# A minibinder against a NadR/Ttd14 AAA domain-containing protein

Target sequence: MLKSDSIRIAITGPESTGKSTLTEYLAGRFGGVFVPEYAREYIDQLSRDYCYEDILKIAQTQMQLEDAAAENSNIVFCDTELLVTKIWCDDKFGKCHDWILEELKKKKYGLVLLCNTDLPWEPDPQREDPDRREYLMGLYAEQTKLFYSNIIVVTGIGEERLQMAYDAVNKMIKQYSKL

Starting binder sequence: QRRETRAELKRLLRLLVASGDDPDDELIAAALDDGADFPPIVIRMLREIARQKRRRRRLAARQ

The predicted pose of the binder on its target:
């Protein structure tokens, strides 16, 4: 197949599911680049509590970084995507920005890897409800089906988790490159 | 505007990818318009993406 666009793979799911580690691993194995999650860095630098409008800025910046990476690489692994920001808006504010909803309608990803909650939960002083990860996983499982068509839930731990993700990406790339 | 920012981000990444080594902050500042709206964190993330790409080019060239 003649490539007219970059291949984008999204890695999504609740916190403490190893998204960033998996994203970096896959980029290394397939010779692509990864786009780090902007949200954590943005929130860590704030001198105030975040608000509803910060999530929109995060979403817009994440897409700008992703678009720039896609212009400069044939394969891009994205640590998060806009569904994270939609679930965040819904959970914390009971609503979501129209810009995020409209952007989610665009078909951008050849594959979405949803990281399951098999990895141990790690304590976070700002999060005192360890069961929220499982609740959020339920929302992710439901919402990914609404917005994406090629989804693989990545399960297990250690090498088996990495191998499952590798195999899913390898299969998708082989199908995509057929002429 | 959003288009202007998006285009400038893409241009900066192209410059970073083309560099042999990471340019210093003064070179990056000179490549951007005064008052560009890129927070330092965005610049750091672009450097990371560019570093990944340069590393891939170097590995491929050693074959």
């Amino acid at each position: 197949m003649l490539k007219s666009d970059s291949i984008r793979i999204a890695i999504t799911g609740p916190e403490s599911t190893g998204k960033s580690t998996l994203t970096e691993y896959l980029a290394g194995r397939f010779g692509g680049v990864f786009v780090p999650e902007y949200a954590r860095e943005y929130i860590d630098q704030l001198s105030r509590d975040y608000c509803y409008e910060d999530i929109l800025k995060i979403a817009q910046t994440q897409m700008q970084l992703e678009d720039a990476a896609a212009e400069n690489s044939n394969i891009v692994f994205c640590d998060t995507e806009l569904l994270v920001t939609k679930i965040w808006c819904d959970d914390k504010f009971g609503k979501c920005h129209d810009w995020i909803l409209e952007e989610l309608k665009k078909k951008k990803y050849g594959l979405v890897l949803l990281c399951n909650t098999d990895l141990p939960w790690e304590p976070d002083p700002q999060r005192e409800d360890p069961d929220r990860r499982e609740y959020l996983m339920g929302l992710y499982a439901e919402q990914t089906k609404l917005f994406y068509s090629n989804i693989i839930v990545v399960t297990g731990i250690g090498e088996e988790r990495l191998q499952m993700a590798y195999d899913a990406v390898n299969k998708m790339i082989k199908q995509y490159s057929k002429l | 505007q959003r288009r202007e920012t998006r285009a400038e981000l893409k241009r900066l990444l192209r410059l970073l990818v083309a560099s042999g080594d990471d340019p210093d902050d003064e070179l990056i500042a000179a490549a951007l318009d005064d008052g560009a709206d890129f927070p330092p964190i965005v610049i750091r993330m672009l450097r990371e993406i560019a570093r990944q790409k340069r590393r891939r080019r170097r590995l491929a060239a050693r074959q």

The site on this NadR/Ttd14 AAA domain-containing protein is largely helical. Binder helix 1 lies along target Gln64 to Asn72, including the acidic Asp67 and Glu71. Binder helix 3 crosses target Tyr38, Glu41 and Leu65, then reaches the strand at Val33 and Phe34. Every structure and binding outcome here is computed, not measured.

Each mutant is compared with the baseline, the best design so far.

## The end of helix 3

K53T replaces binder Lys53, which hydrogen-bonds to the backbone of target Asn72. The mutation is expected to enhance affinity greatly and enters the baseline. Thr53 rests against Asn72, and binder Ile49 gains contact with target Ala69. The shorter side chain may let the helix settle closer.

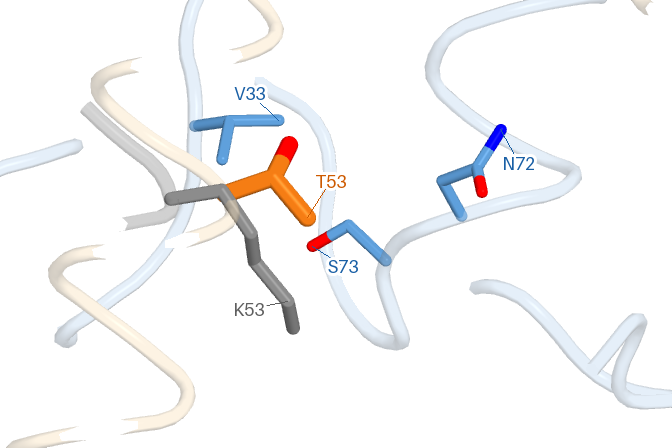
K53T, with the old side chain gray, the new one orange, and target Val33, Asn72 and Ser73 blue. These views use one predicted model apiece and draw its polar contacts as dashes; some don't hold up in repeat predictions, and the text doesn't count them.

## Helix 1 and the acidic patch

R6Y and R57S come together. Binder Arg6 touches target Gln64 and forms a salt bridge with Asp67, while binder Arg57 hydrogen-bonds to the target's Asn72 backbone. A large loss of affinity is expected, so the baseline stays. Tyr6 hydrogen-bonds to Asp67, but Ser57 has no lasting contact. Losing the charge pair, the backbone bond or both could be responsible.

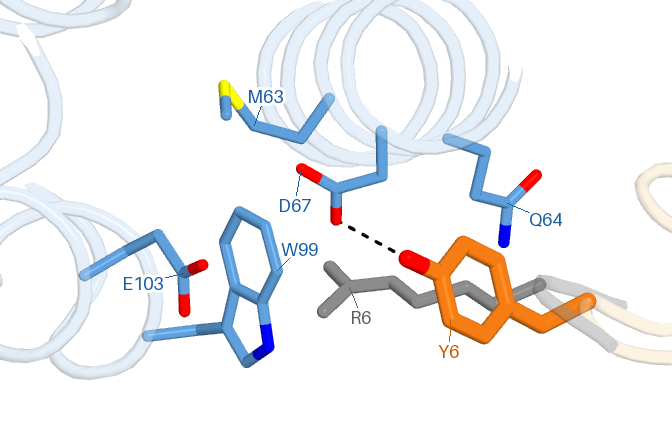
R6Y beside target Gln64 and Asp67.

L13Y alters binder Leu13, which lies against target Ala68 and Asn72. It is expected to reduce affinity and is dropped. Tyr13 also reaches target Ala69, but binder Thr53 loses Asn72. The ring may be too bulky here.

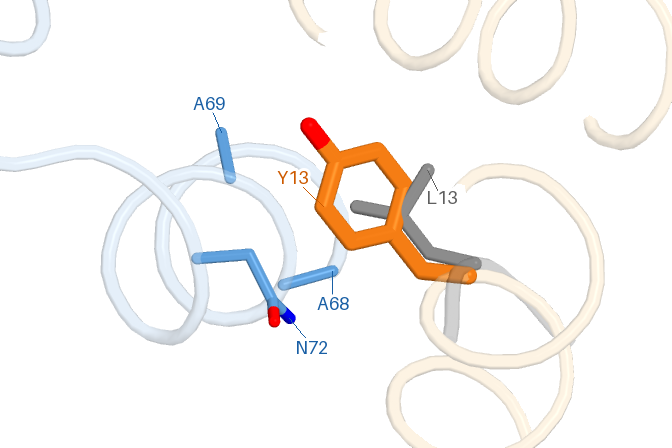
L13Y against target Ala68, Ala69 and Asn72.

R6K with R14V changes the binder arginines paired with target Asp67 and Glu71, respectively. Predicted affinity falls, and neither mutation is kept. Lys6 preserves its salt bridge, whereas Val14 only grazes target Asn72. Binder Lys10 now pairs with Glu71, apparently without making up the loss.

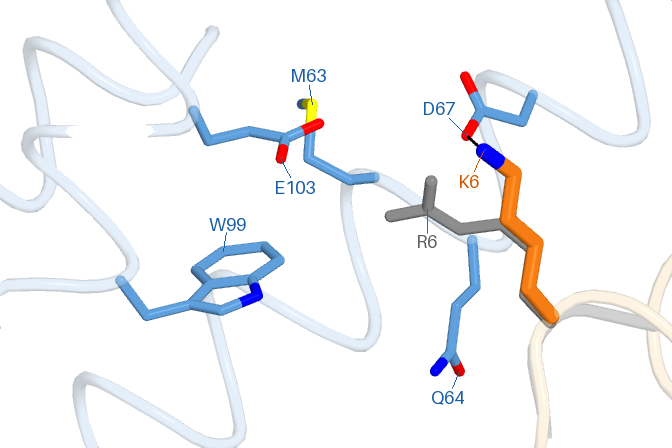
R6K near target Gln64 and Asp67.

R6K alone again replaces the binder arginine touching target Gln64 and Asp67. Affinity is expected to hold steady, and the baseline retains Arg6. Lysine keeps those contacts and the charge, which points to R14V as the likely cause of the preceding loss.

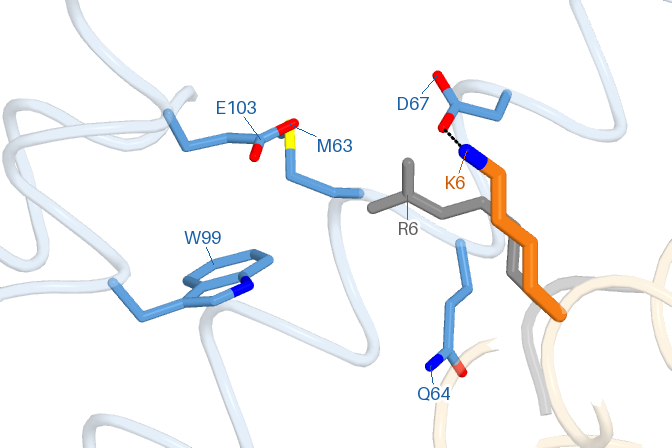
R6K with target Met63, Gln64 and Asp67.

## The central patch and helix 1

R2Q accompanies M45F. Binder Arg2 has no stable partner, while Met45 sits on target Pro36, Tyr38 and Leu65. The pair is expected to enhance affinity, and both join the baseline. Gln2 hydrogen-bonds to target Gln60 and touches Trp99. Phe45 keeps methionine's contacts and adds target Glu37 and Glu41. Either the new hydrogen bond or the ring's broader coverage could explain the gain.

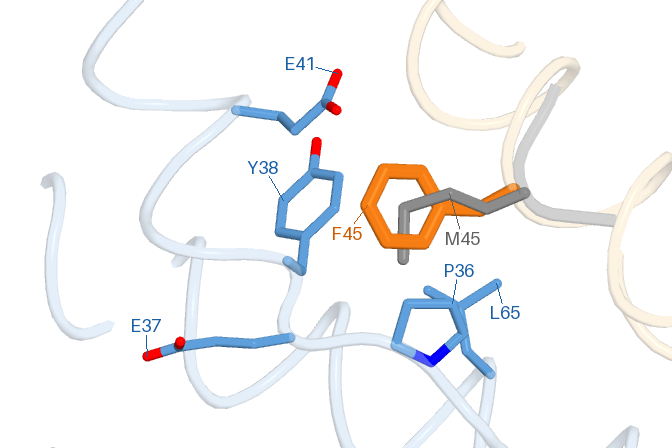
M45F among target Pro36, Glu37, Tyr38, Glu41 and Leu65.

R6F replaces binder Arg6, which pairs with target Asp67 but also lies near the positive Lys106. Little change in affinity is expected, and the baseline stands. Phe6 leans on target Gln64 and Asp67, so packing and relief from repulsion may offset the missing salt bridge.

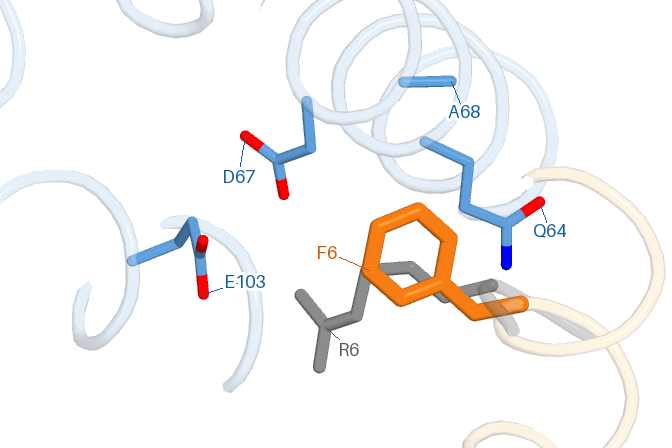
R6F beside target Gln64, Asp67 and Ala68.

R6L with F45M changes the same arginine and the binder ring covering target Pro36, Glu37, Tyr38, Glu41 and Leu65. Expected affinity is about the same, so neither is adopted. Leu6 touches target Gln64, and Met45 retains Pro36, Tyr38 and Leu65. Unless leucine masks a loss, methionine seems adequate, which cautions against crediting Phe45 alone for the earlier gain.

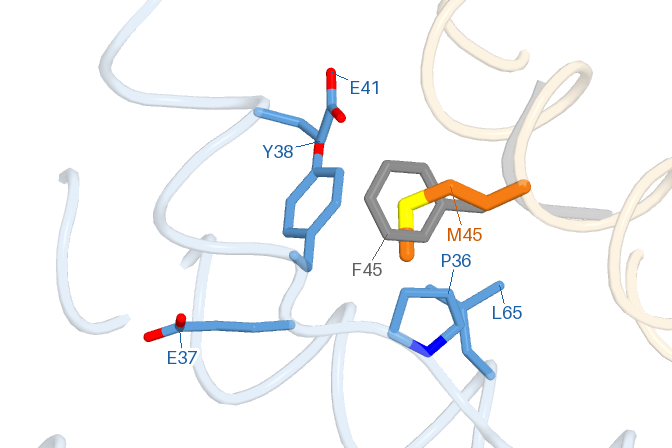
F45M facing target Pro36, Tyr38 and Leu65.

## Around target Glu71 and Glu41

R14Y and R44Y replace the binder arginines that bridge to target Glu71 and Glu41, respectively. Together they are expected to reduce affinity sharply and are discarded. Tyr14 merely brushes target Asn72, and Tyr44 finds no steady partner. The lost charge pairs are the likely cause, though their shares cannot be separated.

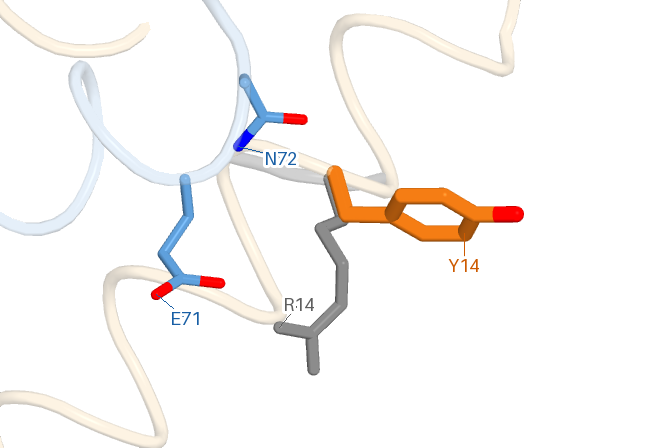
R14Y near target Glu71 and Asn72.

R14T with L46I changes binder Arg14, paired with target Glu71, and binder Leu46, which contacts target Leu65. Predicted affinity hardly moves, and the baseline is retained. Thr14 hydrogen-bonds to target Asn72, while Ile46 lightly touches target Leu65 and Ala68. That hydrogen bond, which valine and tyrosine lack, may stand in for the salt bridge.

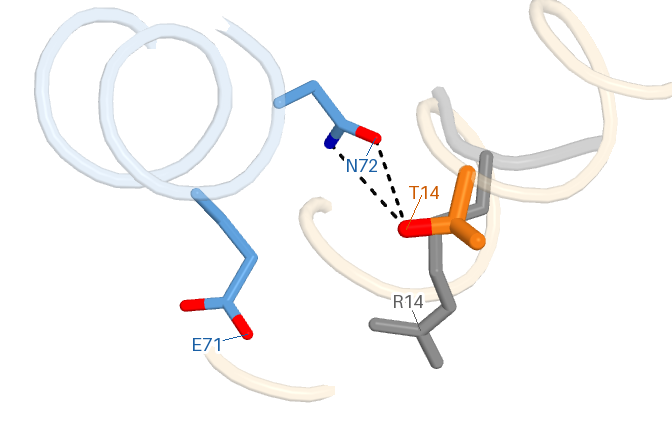
R14T near target Glu71 and Asn72.

## The glycine loop

In the mutant combining R3E and R56V, the replaced binder Arg3 has no regular target contact, while Arg56 lies on target Gly31 and Gly32 and hydrogen-bonds to the Gly32 backbone. Enhanced affinity is expected, and both mutations are carried forward. Glu3 also has no steady contact, and Val56 covers the glycines without the hydrogen bond. The contacts do not explain the gain.

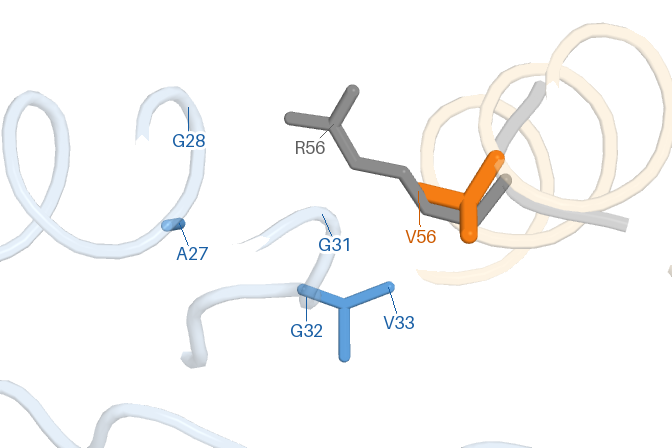
R56V beside target Gly31 and Gly32.

## The central patch and its margins

R14E with F45V alters the binder's partner for target Glu71 and its ring on the target's Tyr38 patch. This mutant is expected to reduce affinity and is set aside. Glu14 only skims target Asn72, and Val45 keeps just target Pro36 and Leu65. An acid near Glu71, thinner packing or both may be responsible.

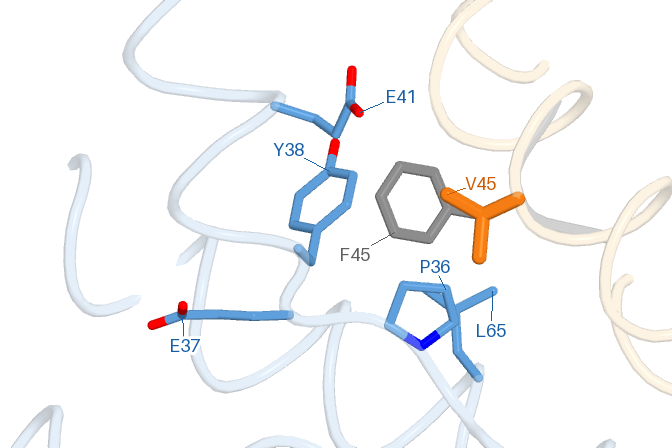
F45V with target Pro36, Tyr38 and Leu65.

T5Q and R6F change binder Thr5, which grazes target Gln64, and binder Arg6, paired with target Asp67 near Lys106. No appreciable shift in affinity is predicted, and neither is kept. Gln5 makes no lasting contact, while Phe6 again rests on Gln64 and Asp67, apparently an even trade for the salt bridge.

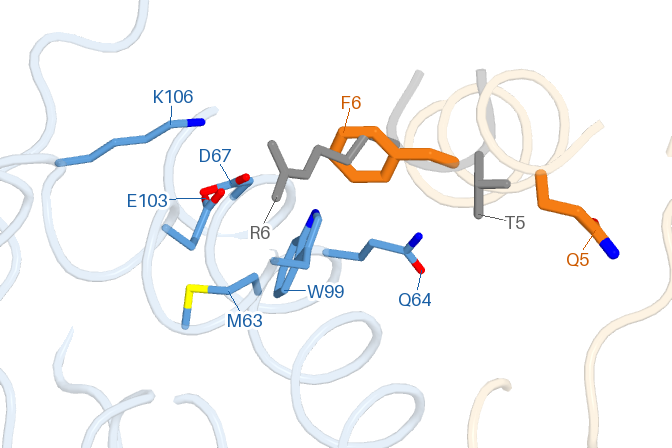
R6F and T5Q near target Gln64, Asp67 and Lys106.

A50G removes the methyl group of binder Ala50, which has no steady target contact. Affinity is expected to stay similar, and alanine remains. Gly50 has no partner either, suggesting that this position contributes little directly.

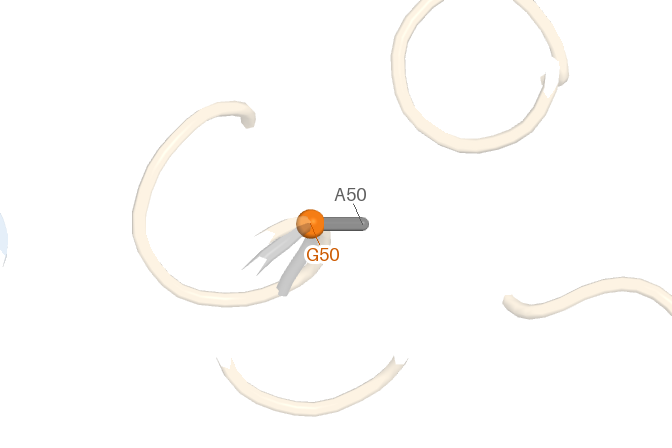
A50G, with no target residue near enough to draw.

T5Q alone lengthens binder Thr5, in faint contact with target Gln64. Predicted affinity is essentially unchanged, so threonine stays. Gln5 touches Gln64 just as lightly, consistent with a peripheral role.

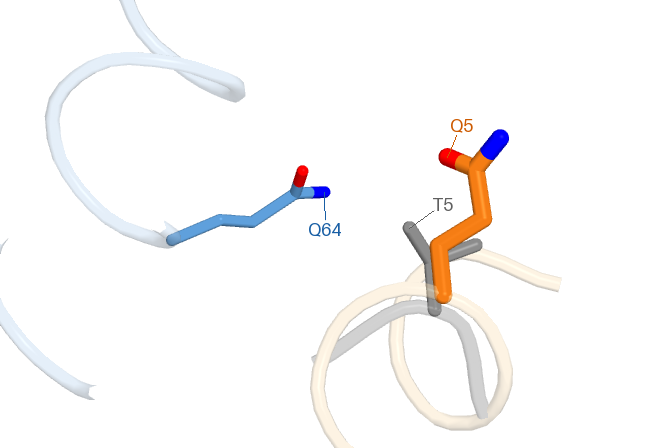
T5Q beside target Gln64.

## The whole interface

The best design carries R2Q, R3E, M45F, K53T and R56V. Together they are expected to enhance affinity greatly over the start, and the interface is modelled with confidence.

Final binder sequence: QQEETRAELKRLLRLLVASGDDPDDELIAAALDDGADFPPIVIRFLREIARQTRRVRRLAARQ

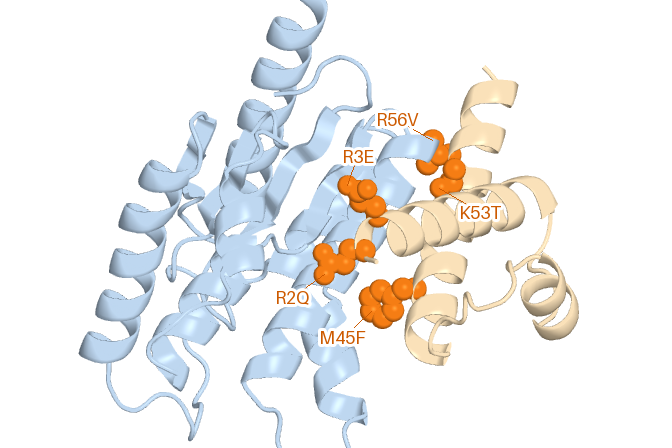
The final complex, with the target pale blue, the binder pale orange and the mutated side chains as orange spheres.

On binder helix 3, the predictions favor a hydrophobic face of Ile41, Val42, Phe45, Leu46 and Ile49 across the target's Tyr38 and Leu65 region. Position 45 appears to suit phenylalanine or methionine, whereas valine is doubtful. Threonine at 53 is the clearest single gain, and valine fits at 56. Binder Arg44 pairs with target Glu41, while binder Gln52 and Arg57 hold the target backbone at Phe34 and Asn72.

On binder helix 1, they favor Leu9 and Leu13 for packing, with Gln2 reaching target Gln60. Position 14 appears to need a polar contact, through arginine to target Glu71 or threonine to Asn72. Position 6 accepts basic or hydrophobic side chains. The predictions argue against tyrosine at 13, valine at 14, and the pairs R6Y with R57S, R14Y with R44Y, and R14E with F45V.